Scientist: The surface our binder covers is a mostly helical patch on a STAS domain-containing protein from an unclassified Nocardia, with hydrophobic side chains flanked by charged ones.

The target sequence is MQQRSHGANVVLAVEGEVDMSSAPVLNSALEQALRAHPPVLVVDMSKVEFFGSAGMSVLIAASDAQPNTLRVVPSYAVRRPIEVAALDQLLALFDTVEAALAAGGTPPIG

The starting design, a 94-residue minibinder, is DNDEEDGGLSKKELKKILEEIAEEFAKEVKEEAKKHKGPKDKKKIKVLEKQLKKLKSFIDDLDDDDDGDGDDDDIDDIIFLIFGIIILLILLKK

In silico complex, binder last:
């Protein structure tokens, strides 16, 4: 995982698998990034190959802790479980990091 | 690979267990809806109600003989829904 700043915003890049063994690492990275209370935290999961309930729990908990801060760029492996579980109504999903950063105060439509 | 010792849990038995789980979730969501009136919690309750509706629909579809292929994707989807419900119930109970 790599964290970088984009102005006042933070981008966290995640790769590989998010399962029960690696979800705690993701949780720690999210907590660290959120410590500074950035106006936007983008989690780029576009290269995540496997994603399950442990990852869903981490994302939902982070979004609940700081509302309107977390923006997620999912791969298909990430998007599908979120949508099946109807958690897409609680997570801000974007197609690209650029879209997630550009949204400002208005969510993109597409 | 035919696994005949699975006579412990048939498709009908699995559906019945899942229906009982869905009923218990429905009772718990109803109780949480009475306790939680804030806008943040109301959104979680709304999502929980949608999750329950989807869960019941997916469970009902298990019994449809849609060629009898025992669709593993349907079971995986039911599991994602169950965990989604658990996640939100835990958050509401904090």
């Amino acid at each position: 995982m790599q964290q970088r700043s984009h102005g006042a915003n933070v981008v966290l890049a995640v790769e590989g698998e998010v399962d029960m063994s690696s979800a705690p690492v993701l949780n720690s990275a999210l907590e660290q990034a959120l410590r500074a209370h950035p106006p936007v935290l983008v989690v780029d999961m576009s290269k995540v190959e496997f994603f399950g309930s442990a990852g869903m729990s981490v994302l939902i908990a982070a979004s609940d802790a700081q509302p309107n801060t977390l923006r997620v760029v999912p791969s298909y492996a990430v998007r599908r479980p979120i949508e099946v579980a109807a958690l897409d109504q609680l997570l801000a999903l974007f197609d690209t990091v650029e879209a997630a950063l550009a949204a400002g105060g208005t969510p993109p439509i597409g | 690979d035919n696994d005949e010792e699975d006579g412990g849990l048939s498709k009908k038995e699995l559906k019945k267990i899942l229906e009982e789980i869905a009923e218990e979730f429905a009772k718990e969501v109803k109780e949480e809806a009475k306790k939680h009136k804030g806008p943040k919690d109301k959104k979680k309750i709304k999502v929980l109600e949608k999750q329950l509706k989807k869960l019941k629909s997916f469970i009902d579809d298990l019994d449809d003989d849609d060629d009898g292929d025992g669709d593993d994707d349907d079971i995986d989807d039911i599991i994602f829904l169950i965990f989604g419900i658990i996640i939100l119930l835990i958050l509401l109970k904090k």

How do they fit together?

Colleague: The binder's second helix runs along target residues E83 to L90, hydrogen bonding to their backbone, and its K40 and K44 form salt bridges with target D64. Its third helix covers target S53, M56, S57, I60, P81 and V84, while its D77 pairs with target R80. All structures and binding outcomes here are computational estimates, and none has been measured.

Scientist: We compare each binder mutant with the baseline, the best design so far. What happens with K43V, Q51M and L91S?

Colleague: The modelled interface deteriorates sharply. In helix 2, V43 loses the lysine's hydrogen bond to the backbone of target Q89. M51 lies against target A85, A86 and L87 but cannot replace the glutamine's bond to the A85 backbone. In helix 3, S91 trades packing against target D64 for a hydrogen bond. The lost backbone bonds may matter, though the effects are inseparable.

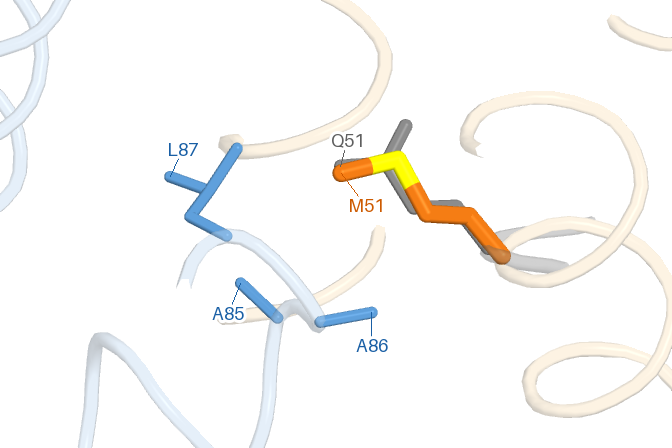
Q51M beside target A85, A86 and L87, with the old side chain gray, the new one orange and target residues blue. The close-ups each come from a single predicted structure, whose polar contacts are dashed; the text counts only contacts that most of the models share.

Scientist: And K40Y with K54R?

Colleague: The modelled interface is essentially unchanged, so the baseline stays. Y40 gives up the salt bridge and backbone hydrogen bond to target D64. R54, also a long, positive donor, keeps the lysine's bonds to the backbone of target E83 and V84. Binder V47 gains contact with target A86 and Q89, which may offset the loss.

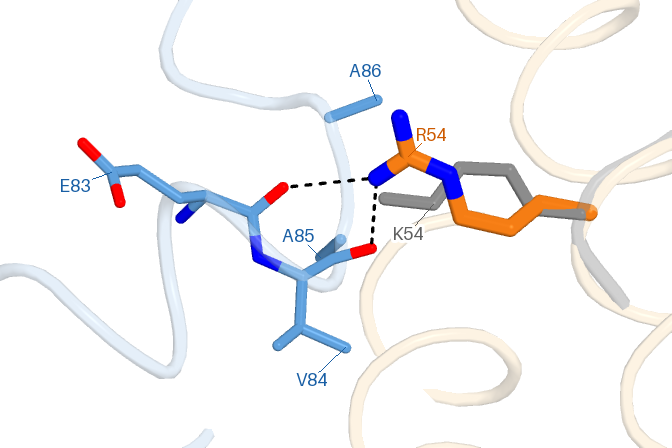
K54R with target E83, V84, A85 and A86.

Scientist: What about K44L and L88V?

Colleague: The modelled interface improves, and this mutant becomes the baseline. Position 44 exchanges its salt bridge with target D64 for hydrophobic contact with target L90, which binder K43 stops covering. In helix 3, the shorter V88 only grazes target L87 and L90, where leucine rested firmly. Leucine at 44 may suit that greasy patch, or valine may relieve crowding; neither is tested alone.

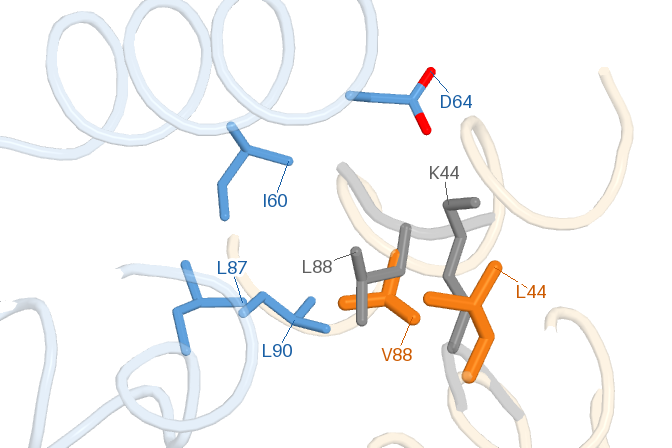
L88V and K44L near target I60, D64, L87 and L90.

Scientist: From there, what do D67T, F80N and F83A do?

Colleague: They leave the modelled interface about level and are not kept. Loop position 67 makes no steady target contact either way. In helix 3, removing the rings leaves only light contacts where F80 met target P81 and F83 met target S53, and binder L81 loses target V84. Neither ring appears essential.

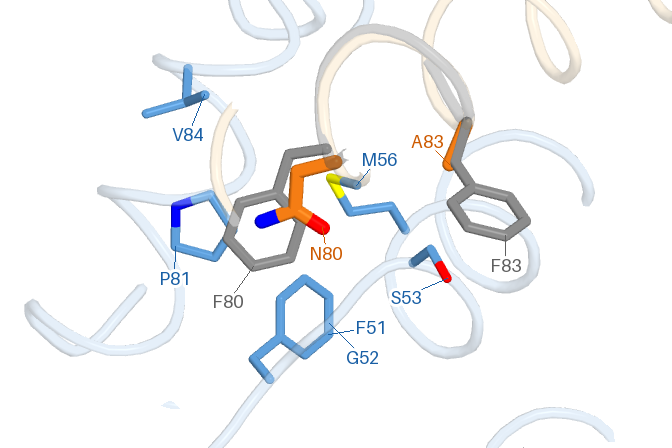
F80N and F83A with target S53, M56, P81 and V84.

Scientist: How does the mutant with F58H, F80Q and L91A fare?

Colleague: Its modelled interface deteriorates. H58, in helix 2, loses a faint contact with target V84, while Q80 keeps target P81 and adds V84. A91 is too short to retain the leucine's packing against target D64 and only brushes it and I60. That shortening is a plausible cause, but so is losing phenylalanine at 58.

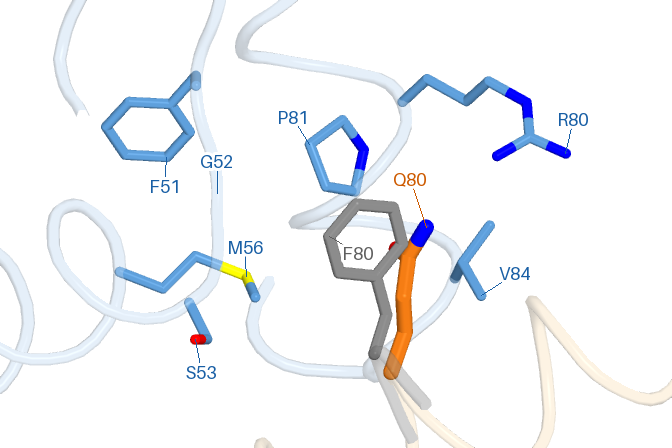
F80Q among target M56, R80, P81 and V84.

Scientist: Suppose we make F58K, F80R and L81A.

Colleague: The modelled interface deteriorates relative to the baseline. K58 has no steady target contact. R80 on the binder reaches target P81 and V84, but brings its positive charge close to the target's own R80. A81 gives up most of the leucine's contact with target V84 and A85. Repulsion and lost hydrophobic packing could both contribute.

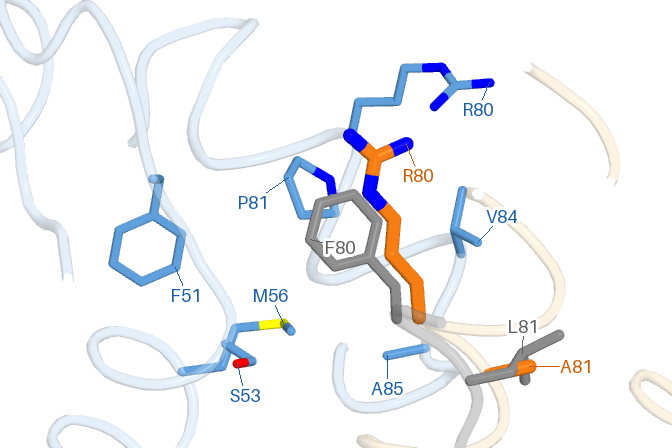
F80R and L81A near target R80, P81, V84 and A85.

Scientist: What comes of Q51W, F58W and L81N?

Colleague: A large deterioration of the modelled interface. The binder can no longer be placed reliably, so the new contacts are unknown. Chemically, tryptophans add bulk at 58 and at 51, where glutamine bonded to the target's A85 backbone, and asparagine puts a polar group where leucine covered target V84 and A85. Any of these could be disruptive.

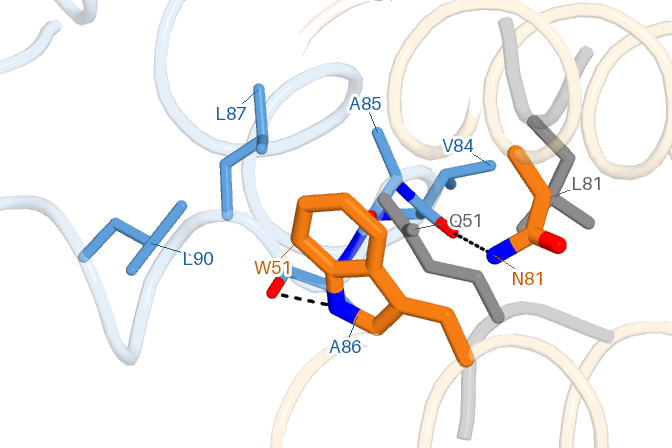
Q51W and L81N with target V84, A85, A86 and L87.

Scientist: And E4K, K50L and F83A?

Colleague: With these the modelled interface improves, and all three enter the baseline. In helix 2, L50 keeps the lysine's contact with target A86 and adds Q89. Loop position 4 has no steady contact before or after, and A83 only skims target S53 and M56. Since F83A also appeared in a neutral mutant, the leucine's broader packing is the likeliest explanation, though it is not isolated.

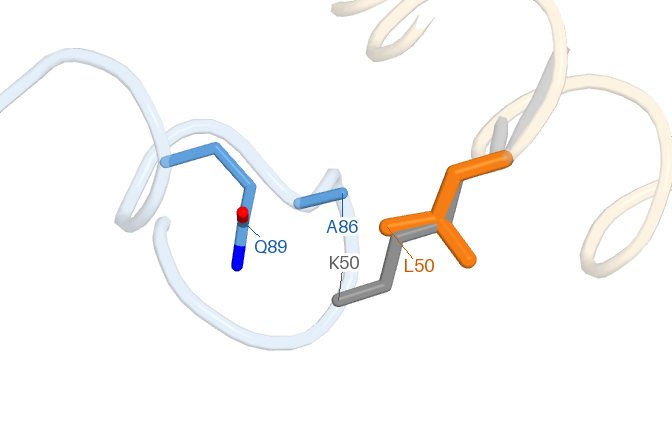
K50L beside target A86 and Q89.

Scientist: What is the effect of L18F with F58Y?

Colleague: The modelled interface holds steady, and neither is retained. Position 18, in helix 1, stays off the target. Y58 grazes target V84 as phenylalanine did, so the extra hydroxyl seems to change little.

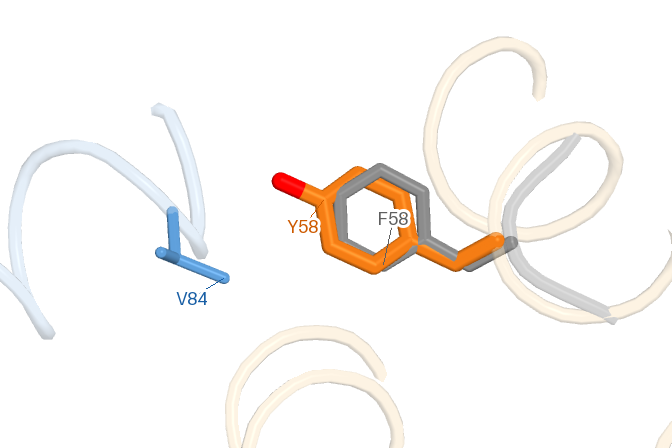
F58Y near target V84.

Scientist: How about D1N and F80N?

Colleague: There is no appreciable change in the modelled interface, and the baseline stands. Position 1 makes no steady target contact. N80 replaces the ring's packing against target P81 with glancing contacts there and at M56, V84 and A85, while binder L91 loses target I60. A small, neutral, polar residue seems acceptable at 80.

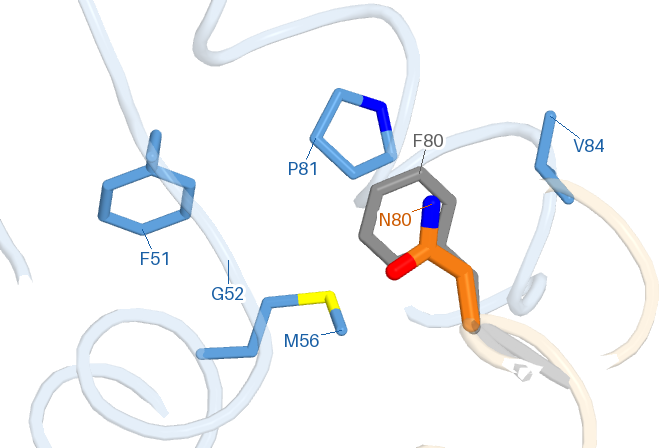
F80N with target M56, P81 and V84.

Scientist: What follows from K54F and V88F?

Colleague: The modelled interface deteriorates severely, with no trustworthy bound arrangement to inspect. Phenylalanine cannot donate the hydrogen bonds that K54 made to the backbone of target E83 and V84. At 88, a ring may crowd target L87 and L90, which valine only brushed. Both explanations are inferences.

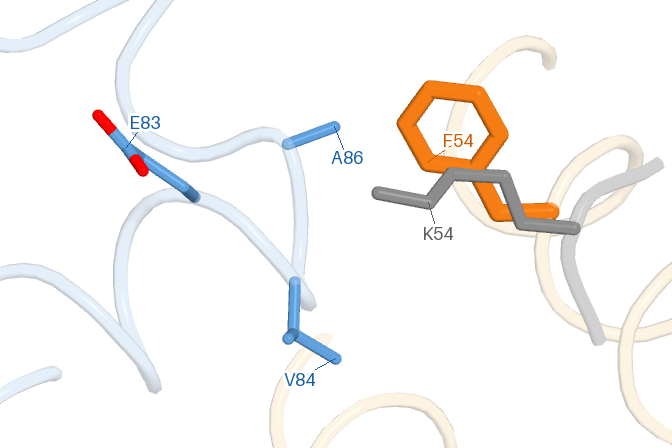
K54F with target E83, V84 and A86.

Scientist: Consider H36Y, K43F and F80N.

Colleague: The modelled interface comes out much the same, so these are set aside. Loop position 36 stays clear of the target. F43 swaps the hydrogen bond to the target's Q89 backbone for contact with its L90, and N80 still rests against target P81. Binder V47 loses target L90, and binder L81 loses V84. The bond from 43 looks replaceable.

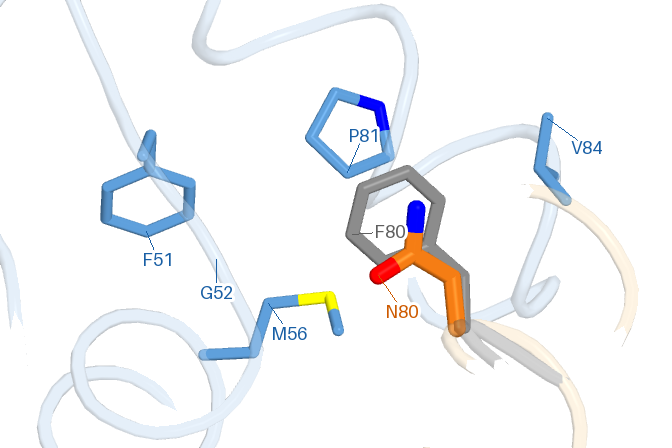
F80N near target F51, M56, P81 and V84.

Scientist: And L44V together with F80N?

Colleague: The modelled interface neither improves nor deteriorates noticeably, and the baseline remains. The shorter V44 loses target L90, but binder V88 now settles against it, perhaps compensating. N80 keeps contact with target P81 and hydrogen bonds to its backbone, while binder L81 loses target V84. Leucine at 44 is apparently not indispensable.

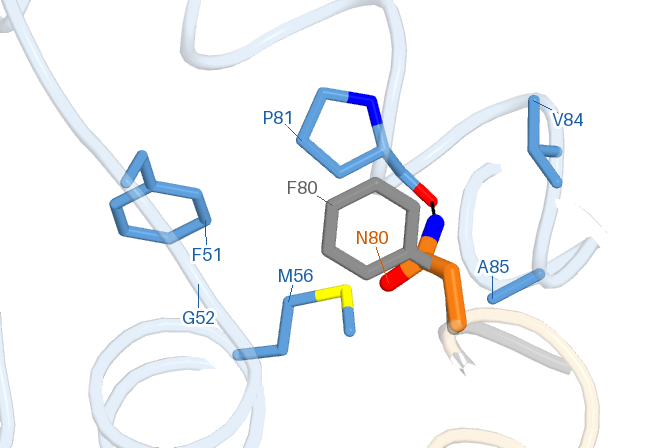
F80N with target P81, V84 and A85.

Scientist: What do K43Q, I87L and L91R give?

Colleague: A modelled interface that deteriorates. Q43 exchanges the bond to the target's Q89 backbone for contact with its L90. In helix 3, L87 keeps target M56 and S57 but loses I60. R91 gains a salt bridge with target D64, yet also leaves I60. Uncovering that hydrophobic side chain may cost more than an exposed charge pair returns.

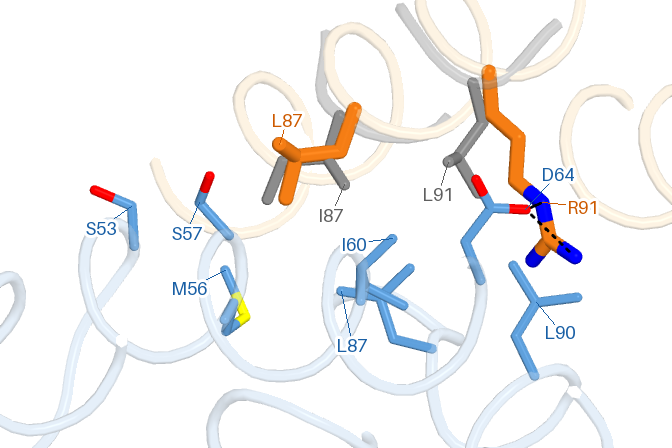
I87L and L91R with target M56, S57, I60 and D64.

Scientist: What about E20K and K94Q?

Colleague: They make little difference to the modelled interface and are not carried forward. Position 20, in helix 1, has no steady target contact. At the binder's tail, neutral Q94 loses the salt bridge with target D64, which suggests that this pairing contributes little.

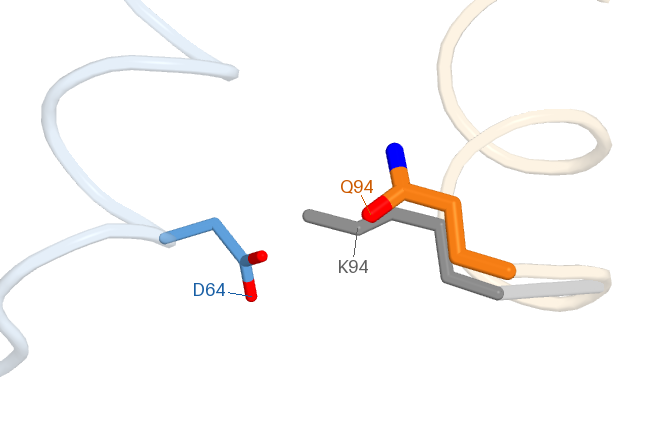
K94Q beside target D64.

Scientist: How do Q51L and V88I turn out?

Colleague: The modelled interface deteriorates greatly. L51 contacts target A85 and A86 but cannot hydrogen bond to the A85 backbone. The larger I88 presses against target L87 and L90. Binder F80 gains target V84, but binder V47, L50 and L81 lose target L90, A86 and A85, respectively. The missing bond or the added bulk may shift the helices. Every mutant replacing Q51 fares badly, though each carries other mutations.

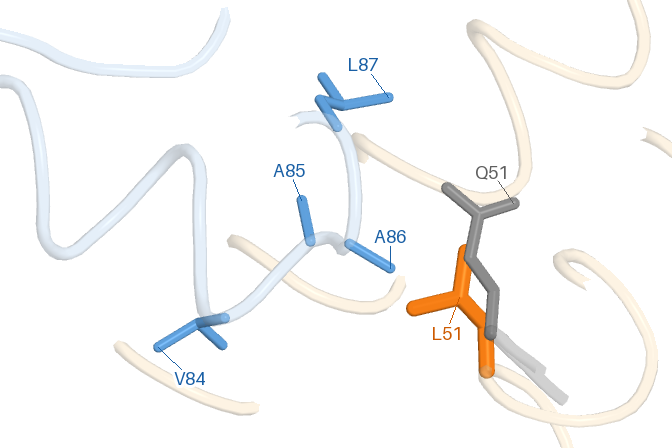
Q51L with target V84, A85, A86 and L87.

Scientist: And V47A, L81M and L91F?

Colleague: Here the modelled interface deteriorates markedly. A47, in helix 2, keeps target L90 but loses Q89, and M81 keeps target V84 but loses A85. F91 retains target I60 and moves from D64 to A61. Binder F80 gains target V84, while binder K94 loses its salt bridge. The residues remain hydrophobic, so shape probably matters as well as greasiness.

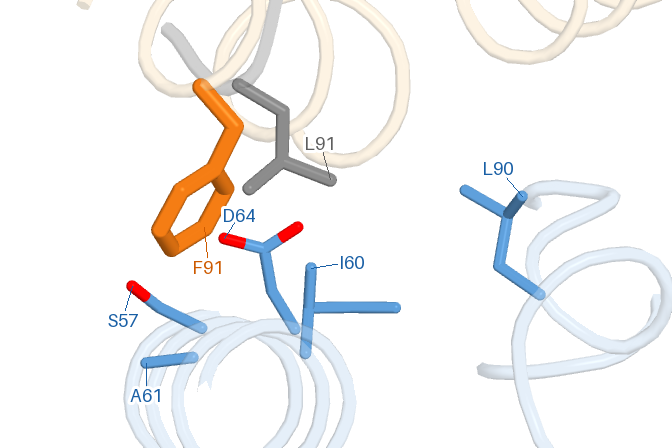
L91F among target I60, A61 and D64.

Scientist: What happens with F80P, L81F and A83Q?

Colleague: The modelled interface suffers a large deterioration. P80 shifts from target P81 to V84, and F81 keeps V84 but loses A85. Q83 gains packing and a hydrogen bond with target S53, without rescuing the mutant. Proline may distort helix 3, and a ring may fit poorly at 81.

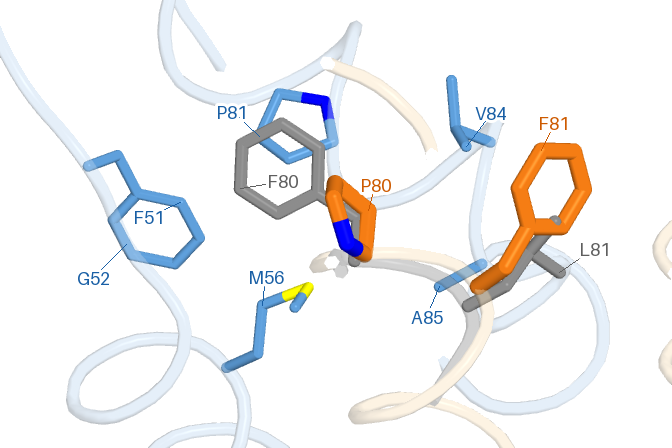
F80P and L81F near target P81, V84 and A85.

Scientist: Which design is best overall?

Colleague: The one carrying E4K, K44L, K50L, F83A and L88V. Its modelled interface improves on the start and is predicted with confidence.

Its sequence is DNDKEDGGLSKKELKKILEEIAEEFAKEVKEEAKKHKGPKDKKLIKVLELQLKKLKSFIDDLDDDDDGDGDDDDIDDIIFLIAGIIIVLILLKK

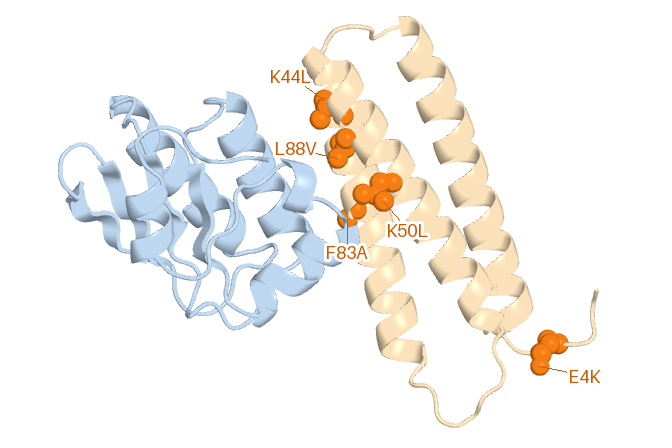
The final complex, with the target pale blue, the binder pale orange and side chains that differ from the start as orange spheres.

Scientist: So what does this target want from a binder?

Colleague: The predictions favor hydrogen bond donors facing the backbone of target E83 to A85: glutamine at binder position 51, and lysine or arginine at 54. Around them they favor well-fitted aliphatic side chains, with binder V47 and L50 over target A86, Q89 and L90, L81 over target V84 and A85, and I87 and L91 covering target I60. Leucine at 44 and compact valine at 88 work as a pair near target L90. Binder D77 pairs with target R80, though it is never varied.

Binder positions 43, 80 and 83 tolerate some substitutions, and individual salt bridges to target D64 look dispensable. The predictions argue against hydrophobic replacements at 51 or 54, enlarging V88, replacing L81 or L91, and placing proline or a positive charge at 80. Because the mutations come in groups, each of these preferences remains an inference.